# Mutating a minibinder against TsaE

The target is tRNA threonylcarbamoyladenosine biosynthesis protein TsaE from Alphaproteobacteria.

Target sequence: MTTNLPLPFCHDLADEAATIAFGRGIAALLRPGDVVALWGDLGAGKSCLARAIIMARKPEENEAPSPTFTLVQTYGDIWHFDLYRIREADEIYELGWDEAREDGILLIEWPDRLGTLLPENRLDITLTFPSPDRPDRRMICLTASPAWLDRWSAFRALVP

Starting binder: SEILEELFRRIEALKKFAENRKLGRLLRLLDRVQKRYERVAEEAKTEEDYEEGLEEALFRIKFGLKVVEEKAKKVLEEEKKAAQ

All structures and outcomes here are predicted rather than measured, and real binding may differ.

## Variant 1: F59->Q/F63->N

F59->Q/F63->N, applied to the starting design, yields a looser predicted binder. On binder helix 3, F63 lies against target V72, T74, W79 and L95, and F59 against target T70. N63 trades that patch for contact with T70, including a backbone hydrogen bond, while Q59 only grazes target F69 and the binder shifts. Small polar amides probably cannot replace the buried rings. The starting design remains the incumbent.

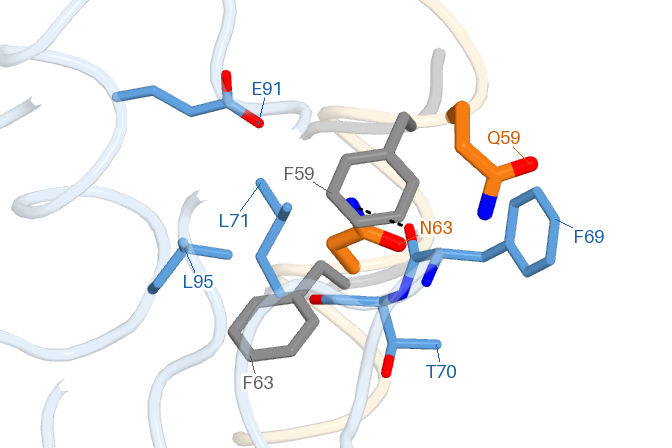
F59->Q/F63->N near target F69, T70 and L95, with the old binder overlaid on the new pose, old side chains gray, new ones orange and target residues blue. These views use one predicted model apiece and draw its polar contacts as dashes; the text counts only contacts that most of the models share.

## Variant 2: R60->K/F63->H

R60->K/F63->H on TsaE: probable large impairment. Binder R60 forms salt bridges with target E91 and E94, whereas the variant cannot be placed reliably. Lysine keeps the charge but may not span both carboxylates, and histidine brings polarity to a largely hydrophobic patch.

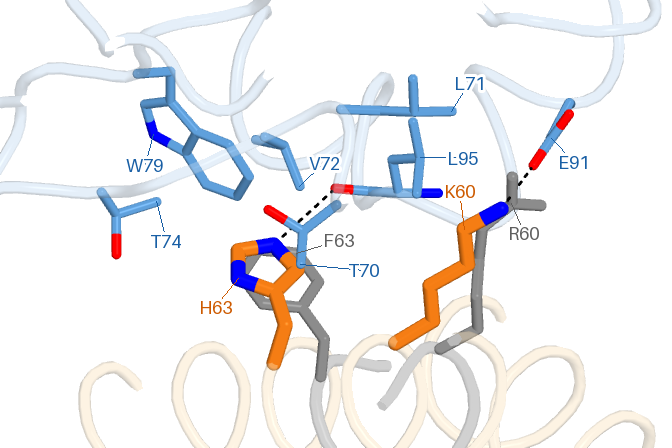
R60->K/F63->H beside target V72, W79, E91 and L95.

## Variant 3: R25->Q/K71->R

If we introduce R25->Q/K71->R, we expect much looser binding. Binder R25 and K71 both pair with target E102, and no dependable complex emerges once they change. Glutamine removes a positive charge facing an acidic surface, making it the likelier culprit, though this pair cannot establish that.

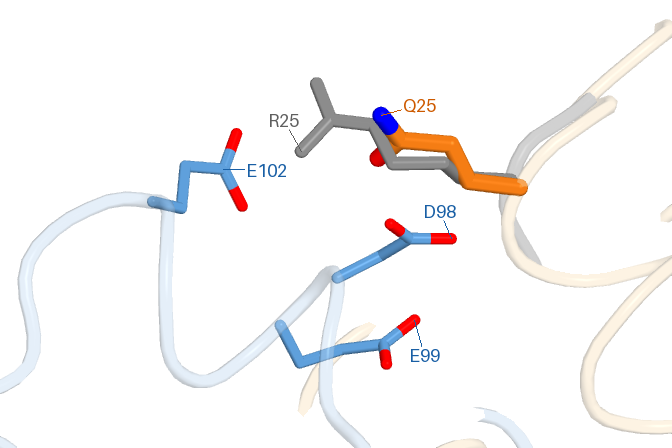
R25->Q with target D98, E99 and E102.

## Variant 4: R28->K/R60->F

R28->K/R60->F is a large predicted loss for binding. Binder R28 has no stable partner in the incumbent, but phenylalanine at 60 cannot form arginine's salt bridges to target E91 and E94. That may be why the variant's placement is uncertain.

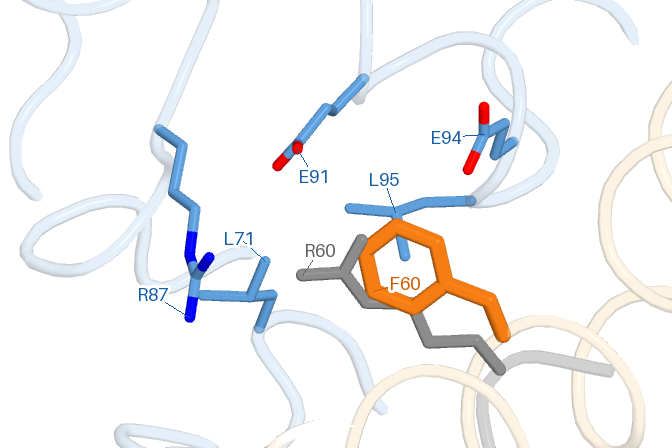
R60->F among target R87, E91, E94 and L95.

## Variant 5: F63->I/V67->R

F63->I/V67->R, applied to the incumbent, yields a much looser binder in the model, with no clear docking. Binder V67 rests against target W79 and E99. Arginine could suit the glutamate but may crowd the tryptophan, while isoleucine at 63 lacks phenylalanine's broad face.

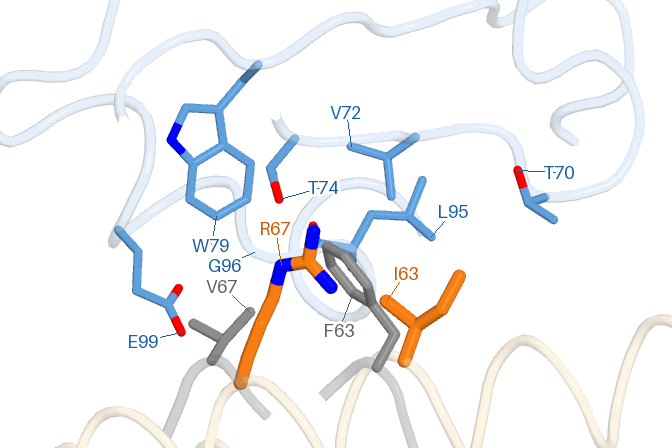
F63->I/V67->R near target V72, W79, L95 and E99.

## Variant 6: E51->K/F63->Y

E51->K/F63->Y on TsaE: probable severe impairment. Binder E51 makes no lasting contact, and tyrosine merely adds a hydroxyl to F63. Burying that group near target W79 and L95 could be costly, but there is no trustworthy structure, and the charge reversal may also contribute.

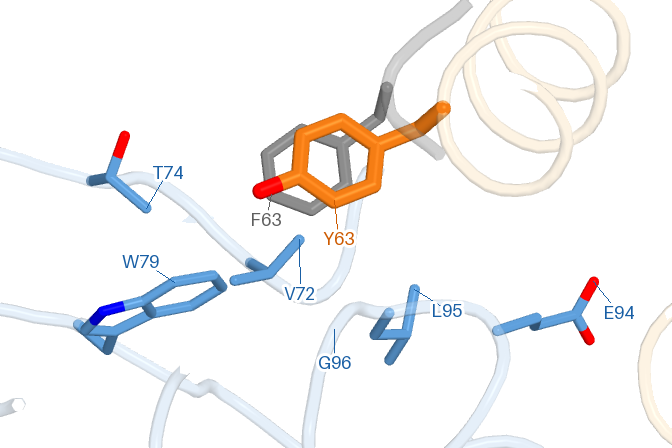
F63->Y beside target V72, T74, W79 and L95.

## Variant 7: R25->K/F59->R

If we introduce R25->K/F59->R, the prediction is far weaker binding, without a well-defined complex. The shorter lysine may reach target E102 less well than binder R25 does, and arginine at 59 puts a charge where a ring covers target T70.

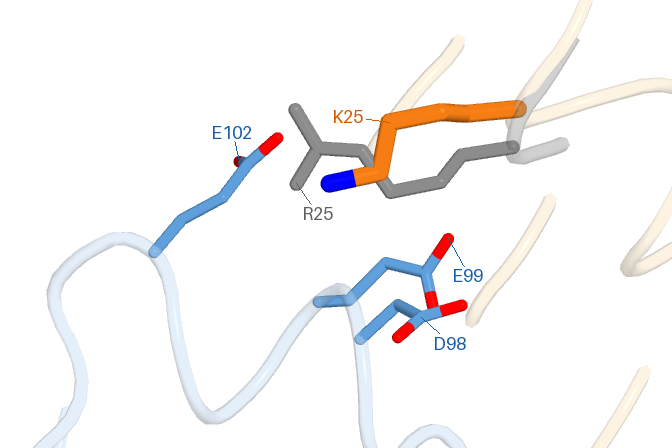
R25->K overlaid on the earlier pose, near target D98, E99 and E102.

## Variant 8: R10->I/F63->N

R10->I/F63->N is a heavy computed loss for binding. Binder R10, on helix 1, has no steady hold on the target. Removing the F63 ring again seems costly, although the contacts do not explain why this pair loses a reliable placement while variant 1 keeps one.

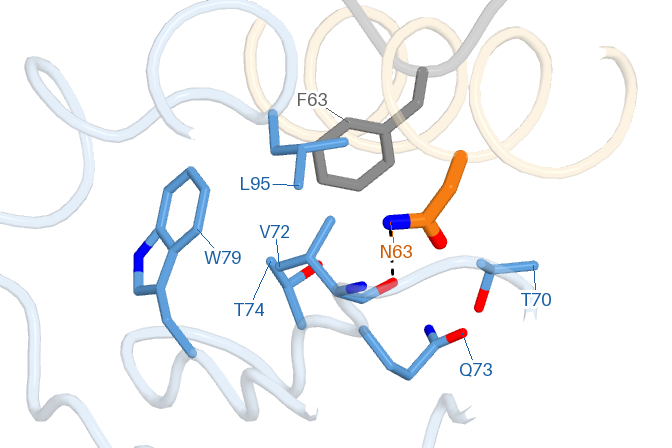
F63->N with target T70, V72, W79 and L95.

## Variant 9: R25->F/V67->H

R25->F/V67->H yields a far looser predicted binder, whose position is unresolved. Phenylalanine cannot preserve binder R25's salt bridge to target E102, and histidine may fit against target W79 less well than the compact valine.

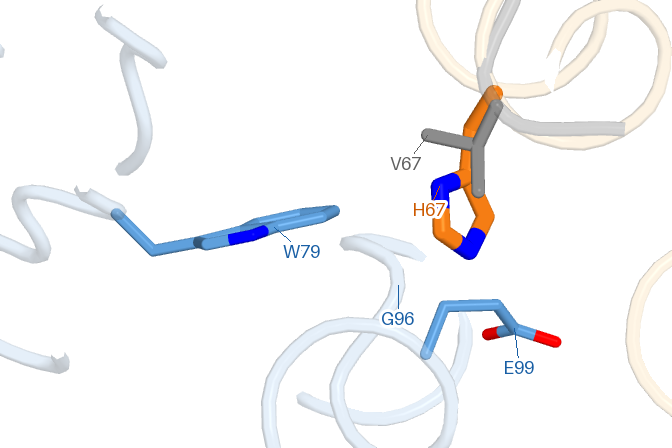
V67->H overlaid on the earlier pose, beside target W79, G96 and E99.

## Variant 10: S1->N/E70->K

S1->N/E70->K on TsaE: probable improvement. Neither original residue engages the target consistently, nor does N1, but K70 now lies against target E99. The binder shifts, pairing its R32 with target E88 and its R36 with target E91. Swapping a negative charge for a positive one plausibly suits this acidic surface, though the mutations are not separated. This variant becomes the incumbent.

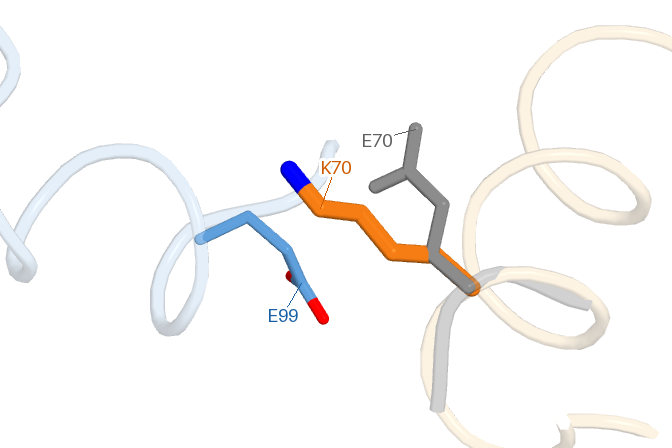
E70->K near target E99, with the old binder overlaid on the new pose.

## Variant 11: L4->A/E47->P

If we introduce L4->A/E47->P, we expect tighter binding. Neither position holds a target contact before or after. The pose moves again: binder R25, L26 and L29 gain contact with target D98, E99 and G96, respectively, while the newly formed bridges to E88 and E91 disappear. The benefit appears indirect, perhaps through how the helices settle together. Both mutations carry forward.

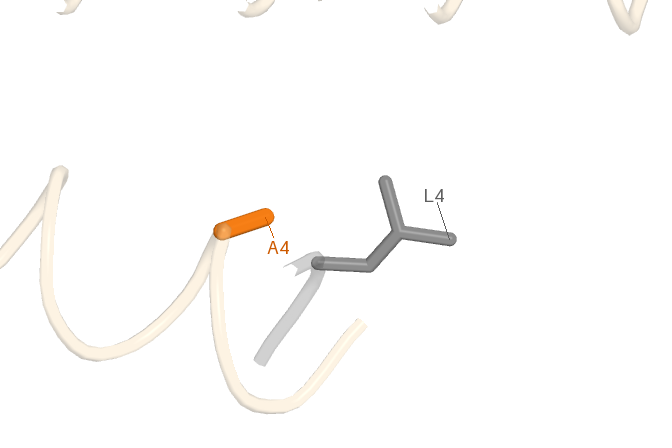
L4->A, with no target residue close enough to draw.

## Variant 12: R32->K/R60->A

R32->K/R60->A is a major predicted loss for binding, leaving no credible docking. Binder R32 bridges to target D90 and leans on Y93 and E94, which lysine may do less well. Alanine at 60 has neither the charge for target E91 and E94 nor arginine's reach toward L95.

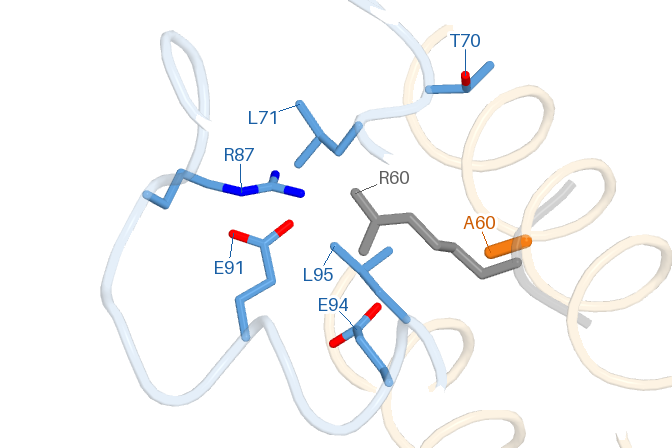
R60->A overlaid on the earlier pose, near target E91, E94 and L95.

## Variant 13: L26->A

L26->A yields a binder predicted to be about equivalent to the incumbent. Leucine's contact with target E99 dwindles to a light touch, and binder K66 gains a hydrogen bond to target T74. Bulk at 26 seems dispensable, but the incumbent keeps L26.

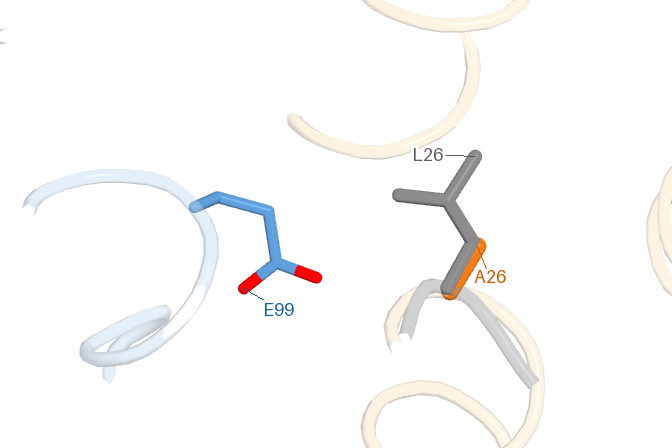
L26->A beside target E99.

## Variant 14: R32->Q/F59->V

R32->Q/F59->V on TsaE: probable impairment. Binder Q32 still rests on target Y93 and E94 but loses the salt bridge to D90, while V59 scarcely reaches target T70. Either the missing charge or the smaller hydrophobic surface could account for the decline.

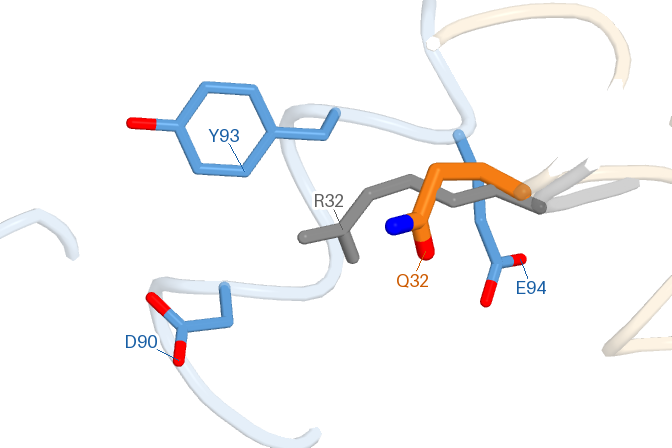
R32->Q with target D90, Y93 and E94.

## Variant 15: K71->R

If we introduce K71->R, the model shows tighter binding. Lysine pairs with target E102, whereas arginine lies along E99 and bridges to E99 and D103, probably helped by its broad guanidinium group. Binder R25 also gains a bridge to target E99. This points toward R25->Q as the problem in variant 3, although the background differs. R71 joins the incumbent.

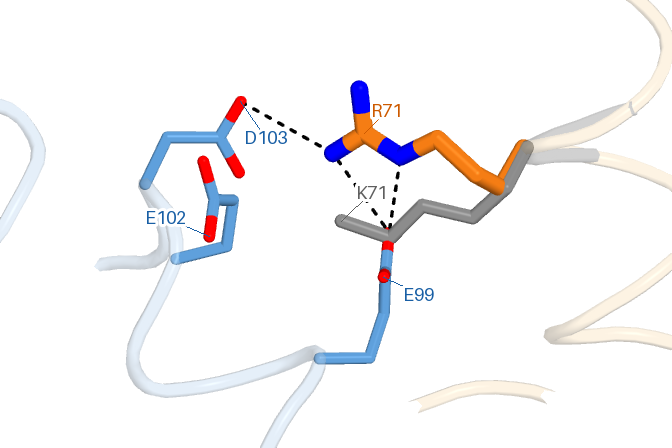
K71->R among target E99, E102 and D103.

## Variant 16: E19->K/R28->E

E19->K/R28->E is a steep computed loss for binding. Binder position 19 has no persistent contact either way, but in this incumbent R28 pairs with target D98. Glutamate puts like charges together there, a plausible cause, and binder R25 also loses its bridge to target E99.

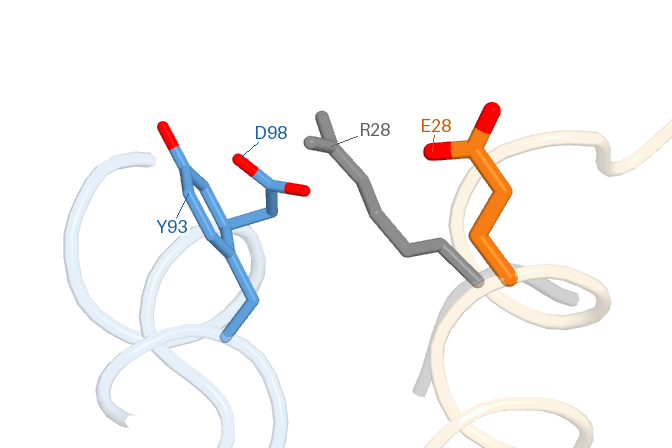
R28->E near target Y93 and D98.

## Variant 17: T46->S

T46->S, applied to the incumbent, yields a much looser predicted binder. This binder loop position has no stable target contact with either side chain. The bridge from binder R25 to target E99 disappears, but the contacts do not explain so large a drop.

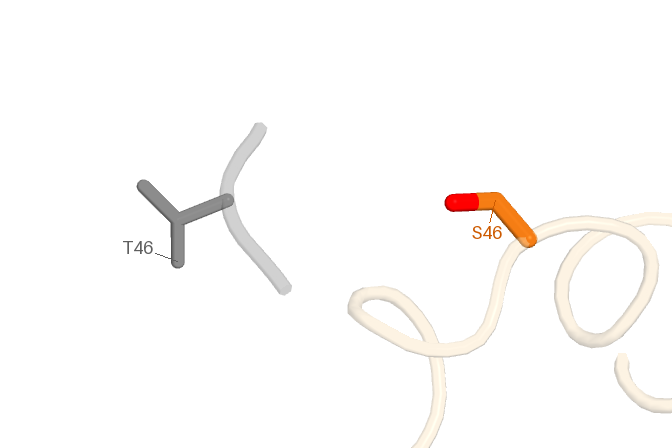
T46->S, with the old binder overlaid on the new pose and no target residue near enough to draw.

## Variant 18: F63->M/V67->W

F63->M/V67->W on TsaE: probable large impairment. Both binder positions leave target W79: M63 meets target E94, G96 and E99, and W67 meets target Y93. Binder R25 loses its bridges to target E99 and E102. A flexible chain and a bulky ring apparently cannot reproduce the original fit.

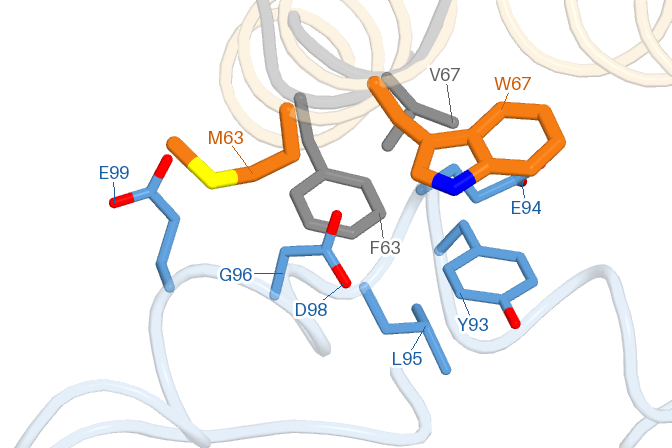
F63->M/V67->W near target Y93, E94, G96 and E99, with the old binder overlaid on the new pose.

## The final design

The best design is variant 15, which carries S1->N/L4->A/E47->P/E70->K/K71->R. It is predicted to bind far better than the start, with a confidently modelled interface.

Final sequence: NEIAEELFRRIEALKKFAENRKLGRLLRLLDRVQKRYERVAEEAKTPEDYEEGLEEALFRIKFGLKVVEKRAKKVLEEEKKAAQ

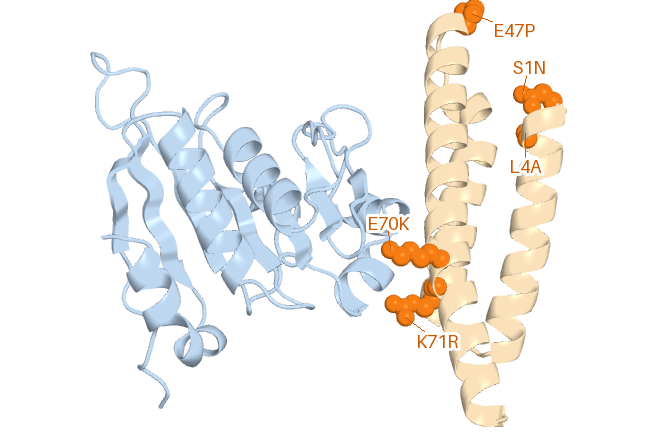
The final complex, with the target pale blue, the binder pale orange and side chains that differ from the start as orange spheres.

## What TsaE wants from a binder

The predictions favor a hydrophobic center on binder helix 3: F63 against target V72, T74, W79 and L95, a compact V67 against W79, and F59 over T70. Every variant replacing these fares worse, although each carries a second mutation.

Around that center, they favor arginines facing the target's acidic helices. Binder R60 pairs with target E91 and E94, R32 with D90, R28 with D98, R25 with E99 and E102, and R71 with E99 and D103. Only at 71 is arginine's advantage over lysine isolated. Lysine also appears preferable to glutamate at binder position 70, where it ends up hydrogen bonded to the backbone of target G76.

The predictions argue against neutralizing or reversing these charges, and against polar or differently shaped side chains in the center. Binder positions away from the interface matter too: the model favors A4 and P47 together, and threonine over serine at 46.